# Designing a minibinder for a bacterial DUF3788 family protein

How can a small helical protein grip a surface where oily side chains lie among acids and bases? This site on a bacterial DUF3788 family protein poses that problem: a binder has to cover nonpolar atoms without stranding charged groups away from water. Every structure and effect on binding described here comes from a computer model's assessment of the interface, and none is measured.

Target sequence: MAPAVVSAWEDQFVRPSRDDLLEGLNKQDRALVDRCLSRLESIPRCRMGIAWHGIPWRWTLRFTTDNKTPVAFIIPEPRRPQLAIPLSADDMDRLDFRKLSRAIREGISLASAINGIVWSEWVLSSKTQTDELLKLLDARLIGVGLVESPES

Starting 69-residue binder: MSMKAFAFLLRFLKPLYRVAEEKSPKASDEAWDRYADLVVQSKAGEISEDEAIREGRKIYDEMEEYLRQ

Modelled complex:
């Protein structure tokens, strides 16, 4: 009997490529992750890295500014891809809490505030939900100076 | 809004997830709307941060009571 195949995402001892991680996703999950990547990779001075973040995140696509300020994390878990968005208090102040869908509210209400950052994460489940998350990401992008505020 | 007040207010949201799943999505939505109003009023200076925290705690206590039913 052959041993079970360990996904690239969970093998701590072999650094995967971006393509290795994306190959582990089914078609729907890949499309949702690609939607996040398209937004993040279009941003000048937004840098992508691949890092082991322990368990449960494992190999994670980490997005930062030039100064290493975290912007977003894509956790390419097979069958359960996730997006994490760290939000400062100022980022949160720019949100209209009344307009957040229940799914987005869940991630915020379960988050931990550590050193002034709200660490929220969501399983990517649909195109509509992913687009709502990318609007939320815009608040972080503005807050770290990667995107210009529409009111400035 | 100060980071300290924000951290306190965020903690008061914890039970809303469980209320929505286990008891009443409607009550959870209404509590969220009340919470959002507190944030807006505090940012506008209409209530102090201490008042927002006291009102947020009332929301927290009401949602915890829902979970005990």
């Amino acid at each position: 009997m052959a041993p079970a195949v360990v996904s690239a995402w969970e093998d701590q001892f072999v650094r995967p490529s971006r393509d290795d991680l994306l190959e582990g996703l089914n078609k729907q999950d890949r499309a949702l992750v690609d939607r996040c990547l398209s937004r993040l990779e279009s941003i000048p001075r937004c840098r992508m890295g691949i890092a082991w973040h322990g368990i449960p995140w494992r190999w994670t696509l980490r997005f930062t500014t030039d100064n290493k300020t975290p912007v977003a994390f894509i956790i390419p878990e097979p069958r359960r891809p996730q997006l994490a968005i760290p939000l400062s208090a100022d980022d949160m102040d720019r949100l209209d809490f009344r307009k957040l869908s229940r799914a987005i509210r869940e991630g915020i209400s379960l988050a931990s505030a550590i050193n002034g950052i709200v660490w929220s994460e969501w399983v990517l489940s649909s195109k509509t939900q992913t687009d709502e998350l990318l609007k939320l990401l815009d608040a972080r992008l503005i807050g770290v100076g990667l995107v210009e505020s529409p009111e400035s | 809004m100060s980071m300290k007040a924000f951290a306190f207010l965020l903690r008061f949201l914890k039970p809303l997830y469980r209320v929505a799943e286990e008891k009443s999505p409607k009550a959870s939505d209404e509590a969220w709307d009340r919470y959002a109003d507190l944030v807006v009023q505090s940012k506008a200076g209409e209530i102090s941060e201490d008042e927002a925290i006291r009102e947020g705690r009332k929301i927290y206590d009401e949602m915890e009571e829902y979970l005990r039913q």

All substitutions are in the binder. Each design is built from, and compared with, the best one so far, called the reference, which at first is the starting binder.

## The first two helices and the N-terminus

What happens with M3P in helix 1 and P25E in helix 2? Predicted binding is essentially unchanged, and the reference stays. Binder M3 rests against target G116, while P25 only grazes target R102. The new design cannot be placed reliably, so its contacts are unknown.

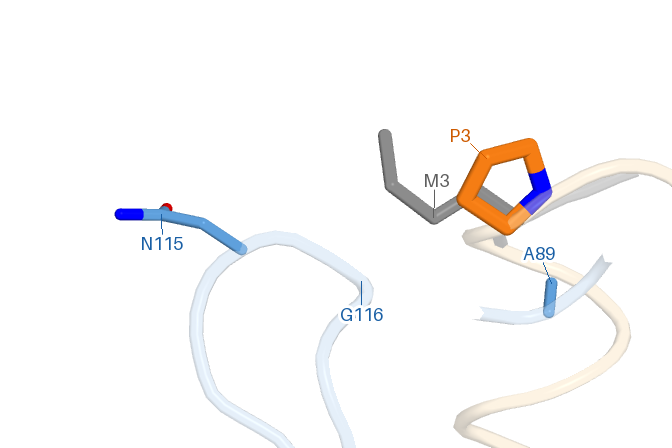
M3P near target A89, N115 and G116, with the old side chain gray, the new one orange and target residues blue. Only one of the repeated predictions is pictured each time, with dashes for its possible hydrogen bonds; the text counts only contacts that most of the models share.

How do F6L and L13E in helix 1 fare alongside D33E in helix 2? They are predicted to weaken binding and are dropped. In the reference, F6 lies against target M92 and V118, L13 meets S109, and D33 brushes R98 and R105. The new arrangement is uncertain, but a smaller side chain at 6 and a charge at 13 could both erode nonpolar contact.

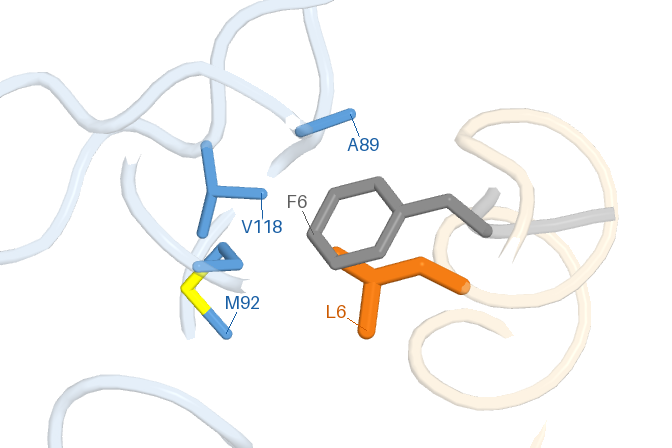
F6L beside target A89, M92 and V118.

What if L13E comes with D37Y in helix 2? The modelled interface deteriorates, and the reference stands. Glutamate replaces the leucine touching target S109, and tyrosine cannot reproduce D37's salt bridge to target R98. Either could be costly, and no dependable structure emerges to separate them.

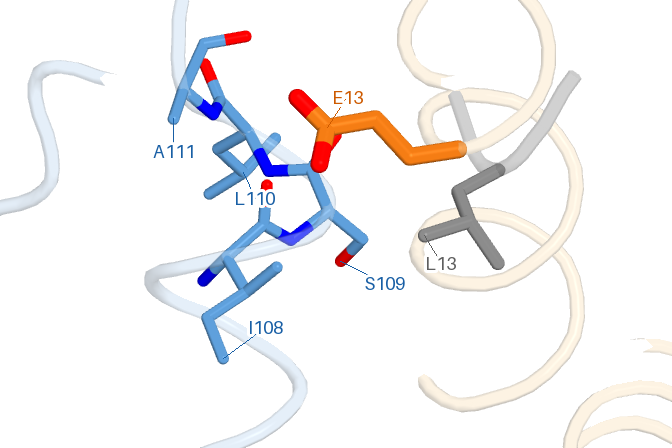
L13E overlaid on the reference pose, near target I108, S109, L110 and A111.

What follows from M1K and M3N at the N-terminus? Weaker binding is predicted, so neither is kept. M1 has no lasting target contact in the reference, whereas M3 touches target G116. Polar replacements may suit this edge poorly, though the design's position is unresolved.

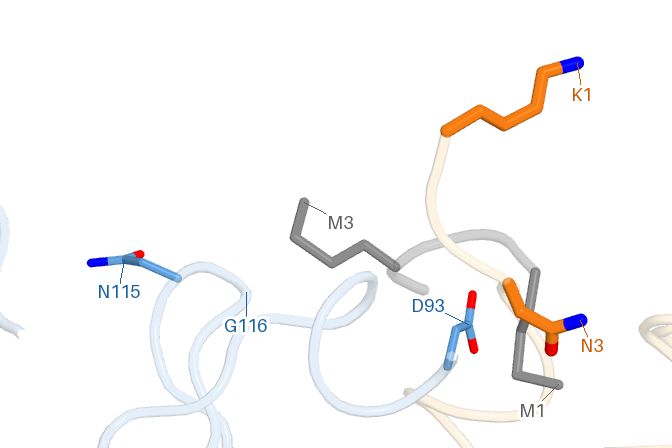
M3N and M1K overlaid on the reference pose, near target D93, N115 and G116.

Consider M1N with W32Q in helix 2: how does the interface respond? It deteriorates in the model, and the pair is discarded. W32 nestles against target F97, R105 and I108 and hydrogen-bonds to the F97 backbone. Glutamine can donate a hydrogen bond but lacks the broad ring, a plausible cause that the uncertain structure cannot confirm.

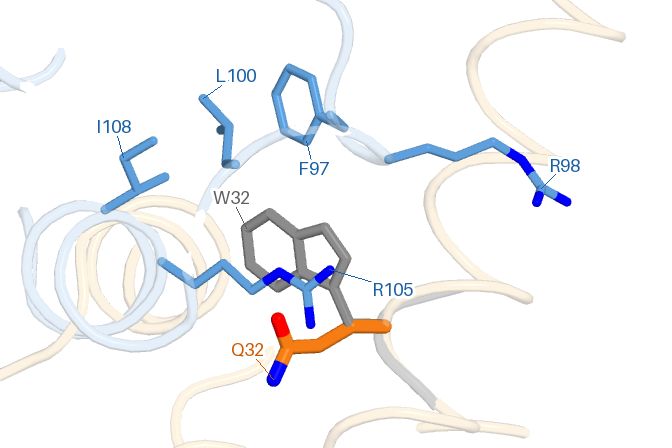
W32Q overlaid on the reference pose, among target F97, R98, L100, R105 and I108.

What do M1W, F6T and D29S do together? The trio is predicted to weaken binding and is set aside. Threonine offers target M92 and V118 much less surface than F6, and serine lacks the charge that pairs D29 with target R102 and R105. Where the new tryptophan would sit is unclear, as is the whole binder's placement.

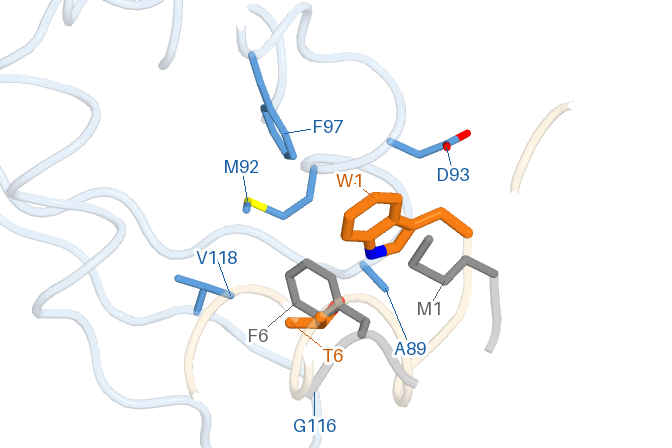
F6T and M1W near target A89, M92, D93, F97, G116 and V118.

How does F6H perform with A36D in helix 2? Predicted binding weakens, leaving the reference in place. Histidine keeps a ring for target M92 and V118, but a more polar one. Aspartate adds charge where A36 skims target F97 and R98. Both may be costly to bury, although the model settles on no clear complex.

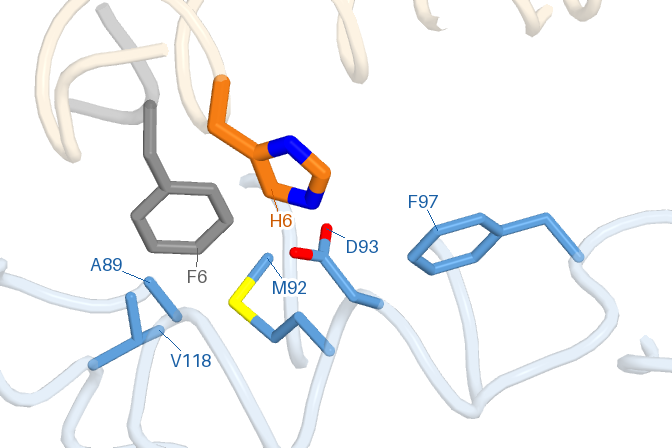
F6H near target A89, M92, D93, F97 and V118.

What is the effect of Y17R in helix 1 and Y35V in helix 2? The modelled interface improves greatly, and this design becomes the reference. Y17 lies against target E106 and L110, whereas R17 forms a salt bridge with E106. That may also offset the repulsion between E106 and binder E21. V35 gives up the tyrosine's contact with target F97.

Elsewhere, M1's backbone gains a hydrogen bond to target D93, and M3 reaches S88 and V118 as F6 leaves V118. The salt bridge is an appealing explanation, but the substitutions are not tested separately.

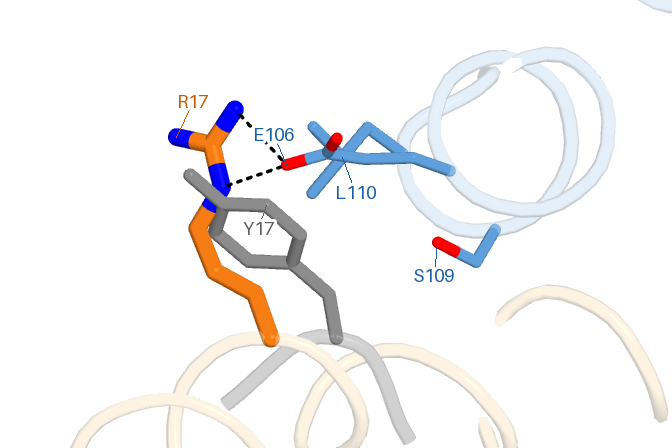
Y17R beside target E106, S109 and L110.

## Along the contact face

What comes of A36R and K43R, both in helix 2? They are predicted to weaken binding sharply and are not retained. A36 now sits against target F97 and R98, and K43 hydrogen-bonds to the target's D93 backbone. Arginine at 36 could crowd its neighbours and repel R98, though no reliable structure shows this.

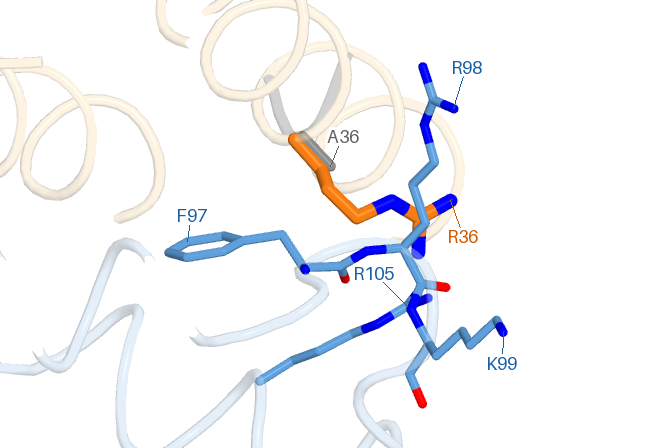
A36R overlaid on the reference pose, near target F97, R98, K99 and R105.

How about M3Q with A36V? The modelled interface deteriorates badly, so the reference holds. M3 spreads across target S88, A89, G116, I117 and V118, where glutamine would be more polar. Valine adds branching against target F97 and R98 and favors helices less than alanine does. With the placement in doubt, both remain suspects.

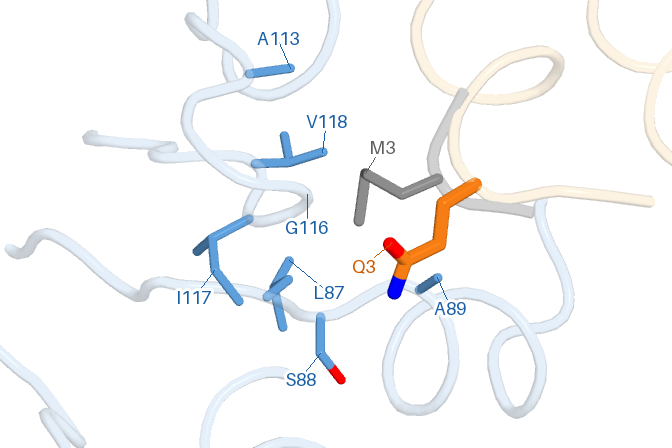
M3Q among target L87, S88, A89, A113, G116, I117 and V118.

Where do S2N, F6V and A7D, near the start of the chain, lead? To much weaker predicted binding, and all are dropped. S2 and A7 only skirt target A89 and A113, respectively, but F6 contacts A89, M92, D93 and F97. Losing that ring is a likely cost, and aspartate may add another. The new contacts cannot be established.

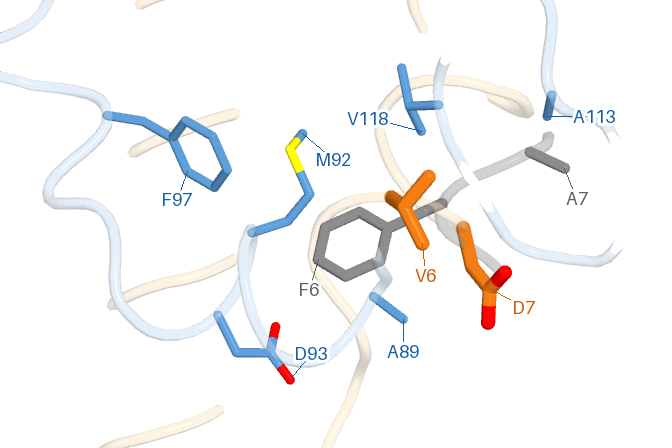
F6V and A7D near target A89, M92, D93, F97, A113 and V118.

What does the model make of M1N, M3V and L13H? It predicts a steep loss of binding, and the reference is unchanged. M1 bonds to target D93 through its backbone, which asparagine could in principle do too. Shortening M3 near target V118 and making L13 polar beside S109 seem likelier causes, but the complex is too uncertain to tell.

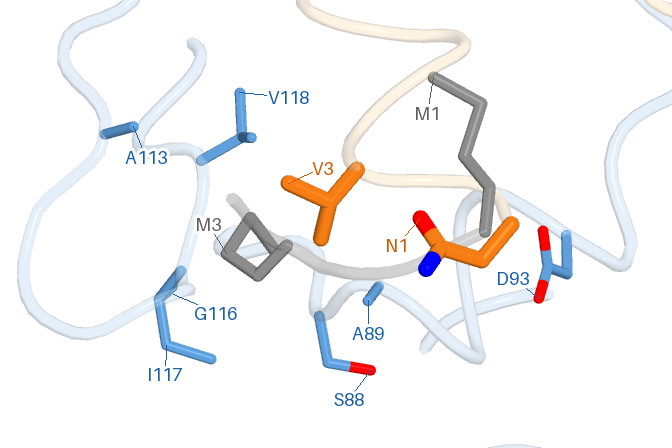
M3V and M1N near target S88, A89, D93, A113, G116, I117 and V118.

What results from K14W in helix 1 and W32E in helix 2? Binding is predicted to weaken severely, and both are discarded. K14 hydrogen-bonds to the backbone of target L110 and A111, which a rigid tryptophan may not manage. Glutamate at 32 could attract target R105 but cannot cover F97 and I108 as the indole ring does. The model gives no trustworthy placement.

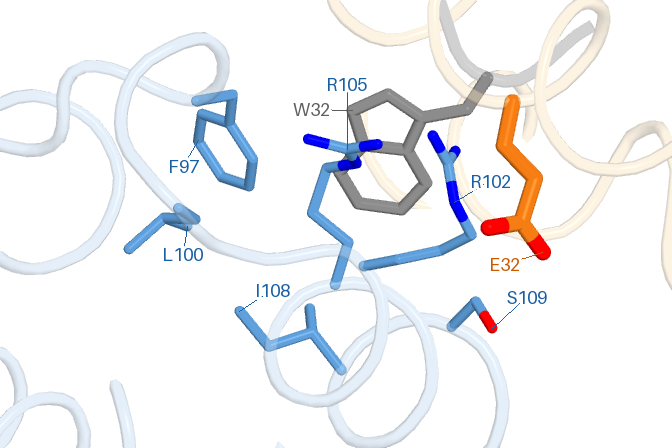
W32E among target F97, L100, R102, R105, I108 and S109.

## The far end of helix 2 and the wider bundle

How does the binder fare with P15V in helix 1, K43R in helix 2 and E55R in helix 3? Predicted binding strengthens markedly, making this the new reference. R43 keeps the lysine's hydrogen bond to the target's D93 backbone and adds one to that of L95, as arginine's forked tip allows. Positions 15 and 55 make no lasting target contact before or after, though removing a proline may steady helix 1.

The binder also shifts: M1 settles against target A89, M92 and D93, while M3 leaves S88, A89 and G116. No single substitution can take the credit, but K43R's presence here suggests that A36R was the difficulty in their earlier pairing.

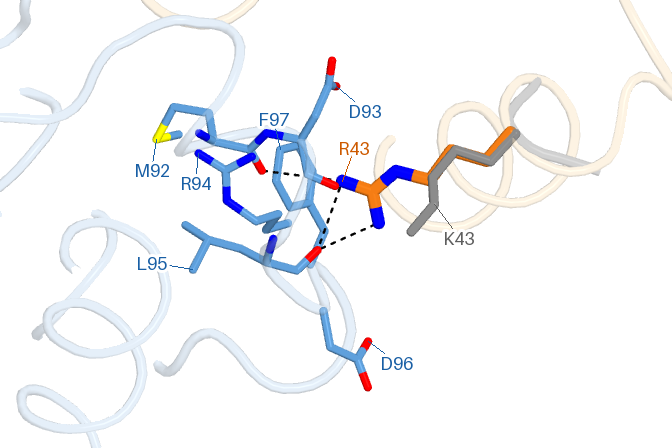
K43R near target M92, D93, R94, L95, D96 and F97, with the old binder overlaid on the new pose.

What happens when A36F, D37F and R43F line helix 2 with aromatic rings? The modelled interface deteriorates sharply, and none is kept. The reference has A36 against target F97 and R98, D37 paired with R98, and R43 bonded to the D93 and L95 backbone. Phenylalanine can supply neither polar interaction and may be too bulky at 36, though the new arrangement is unresolved.

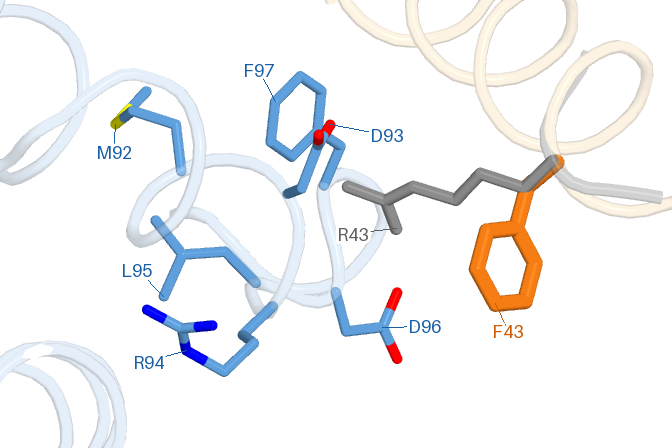
R43F overlaid on the reference pose, near target M92, D93, R94, L95, D96 and F97.

And V35Y, which restores the original tyrosine, with Q41M in helix 2? The pair is predicted to strengthen binding, and the design takes over as the reference. Neither position touches the target consistently, before or after. Binder L9 gains contact with target M92, while M1's packing against D93 and R43's bond to its backbone disappear. These contacts do not explain the gain, which may be indirect.

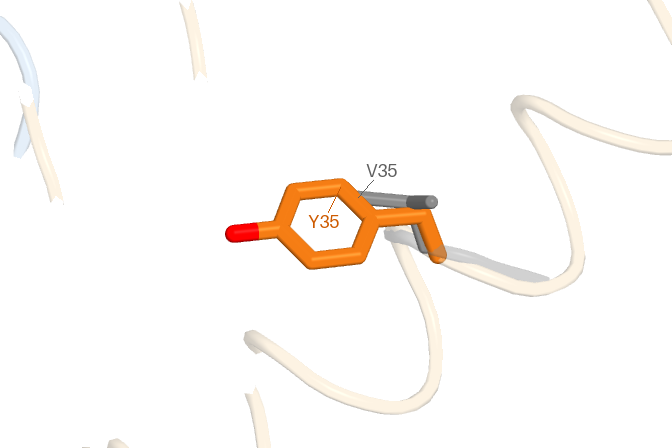
V35Y, with no target residue close enough to be drawn.

## The middle of helix 1 and its companions

What is the outcome of L10F with D37V? Predicted binding weakens, so the reference stays. F10 keeps the leucine's contact with target V118 and adds I108 and A111, while V37 loses the aspartate's glancing contact with R98. M1 and R43 regain target D93 and W32 reaches L100, but L9 leaves M92. The contacts offer no clear cause, and show that touching more residues need not help.

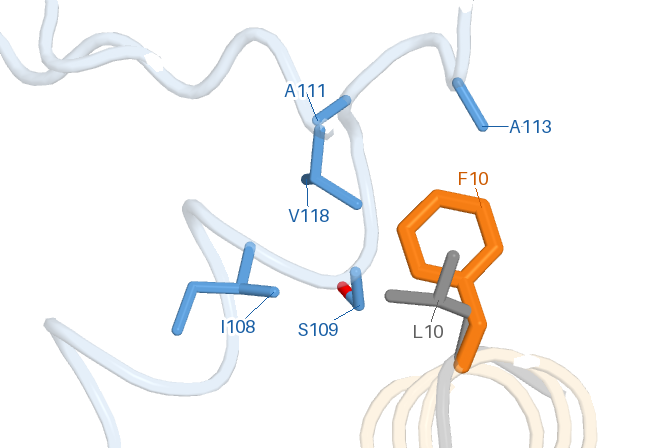
L10F beside target I108, S109, A111, A113 and V118.

How do L13Y and R43H compare with the reference? The modelled interface deteriorates greatly, and they are dropped. Y13 meets target R105, I108 and S109, just as L13 does. H43 hydrogen-bonds to target D93 but lacks R43's bonds to the M92 and L95 backbone. M1 regains D93, and L9 loses M92. Histidine's shorter reach or tyrosine's bulk could be responsible.

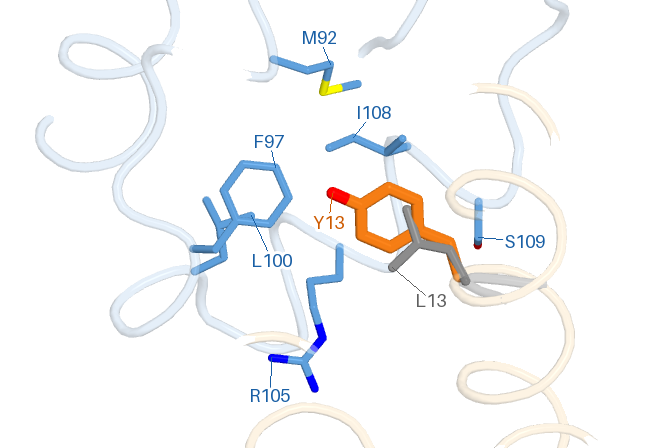
L13Y among target M92, F97, L100, R105, I108 and S109.

What do F6N and L13I do to helix 1? A large drop in binding is predicted, and the reference is retained. F6 spans target S88, A89, M92, G116 and V118, whereas N6 merely grazes M92. I13 keeps the leucine's partners. M1 trades target A89 and M92 for F97, L9 loses M92, and R43 regains the D93 backbone. The missing ring is the likeliest cause, although it is not isolated.

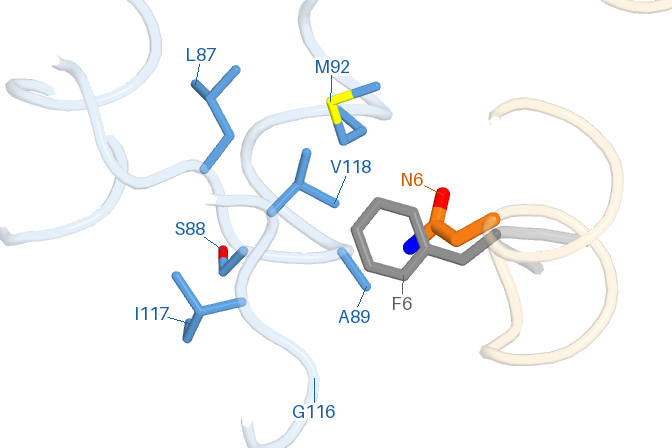
F6N near target L87, S88, A89, M92, G116, I117 and V118.

## What this target wants from a binder

The best design is the one made by V35Y and Q41M. It differs from the start by P15V, Y17R, Q41M, K43R and E55R, and has a confidently modelled interface with much stronger predicted binding.

Final binder sequence: MSMKAFAFLLRFLKVLRRVAEEKSPKASDEAWDRYADLVVMSRAGEISEDEAIRRGRKIYDEMEEYLRQ

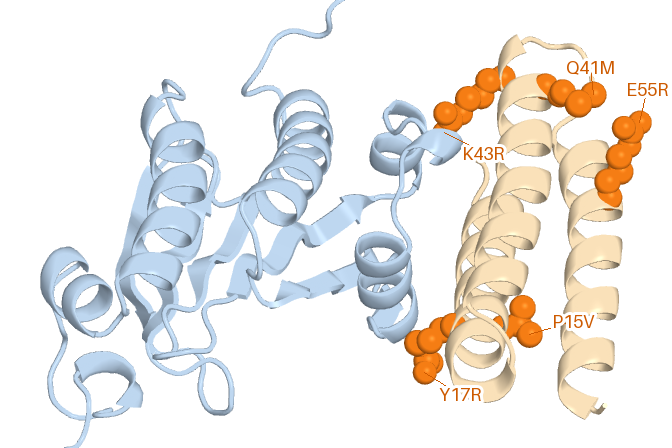
The final complex, with the target pale blue, the binder pale orange and side chains that differ from the start shown as orange spheres.

The predictions favor a nonpolar face on helix 1 and the N-terminus. Binder F6 supplies a large hydrophobic ring for target A89, M92 and V118, supported by M1, M3, L9 and L10, while L13 lies against target R105, I108 and S109. On helix 2, W32 offers target F97 both a ring and a hydrogen bond, with small A36, V39 and V40 completing the cover over F97 and R98.

Around this core, the favored side chains complement the target's polar groups. Binder D29 pairs with target R102 and R105, and K14 bonds to the S109 backbone. R17 lies against the acidic E106 and, in the final model, hydrogen-bonds to S109. Long, basic R43 reaches the backbone of target M92 and L95.

The predictions argue against smaller or more polar residues at binder positions 6 and 32, charge or rings at 13, anything larger than alanine at 36, and histidine or phenylalanine at 43. Because every design combines substitutions, these are patterns across designs rather than the isolated effects of single residues.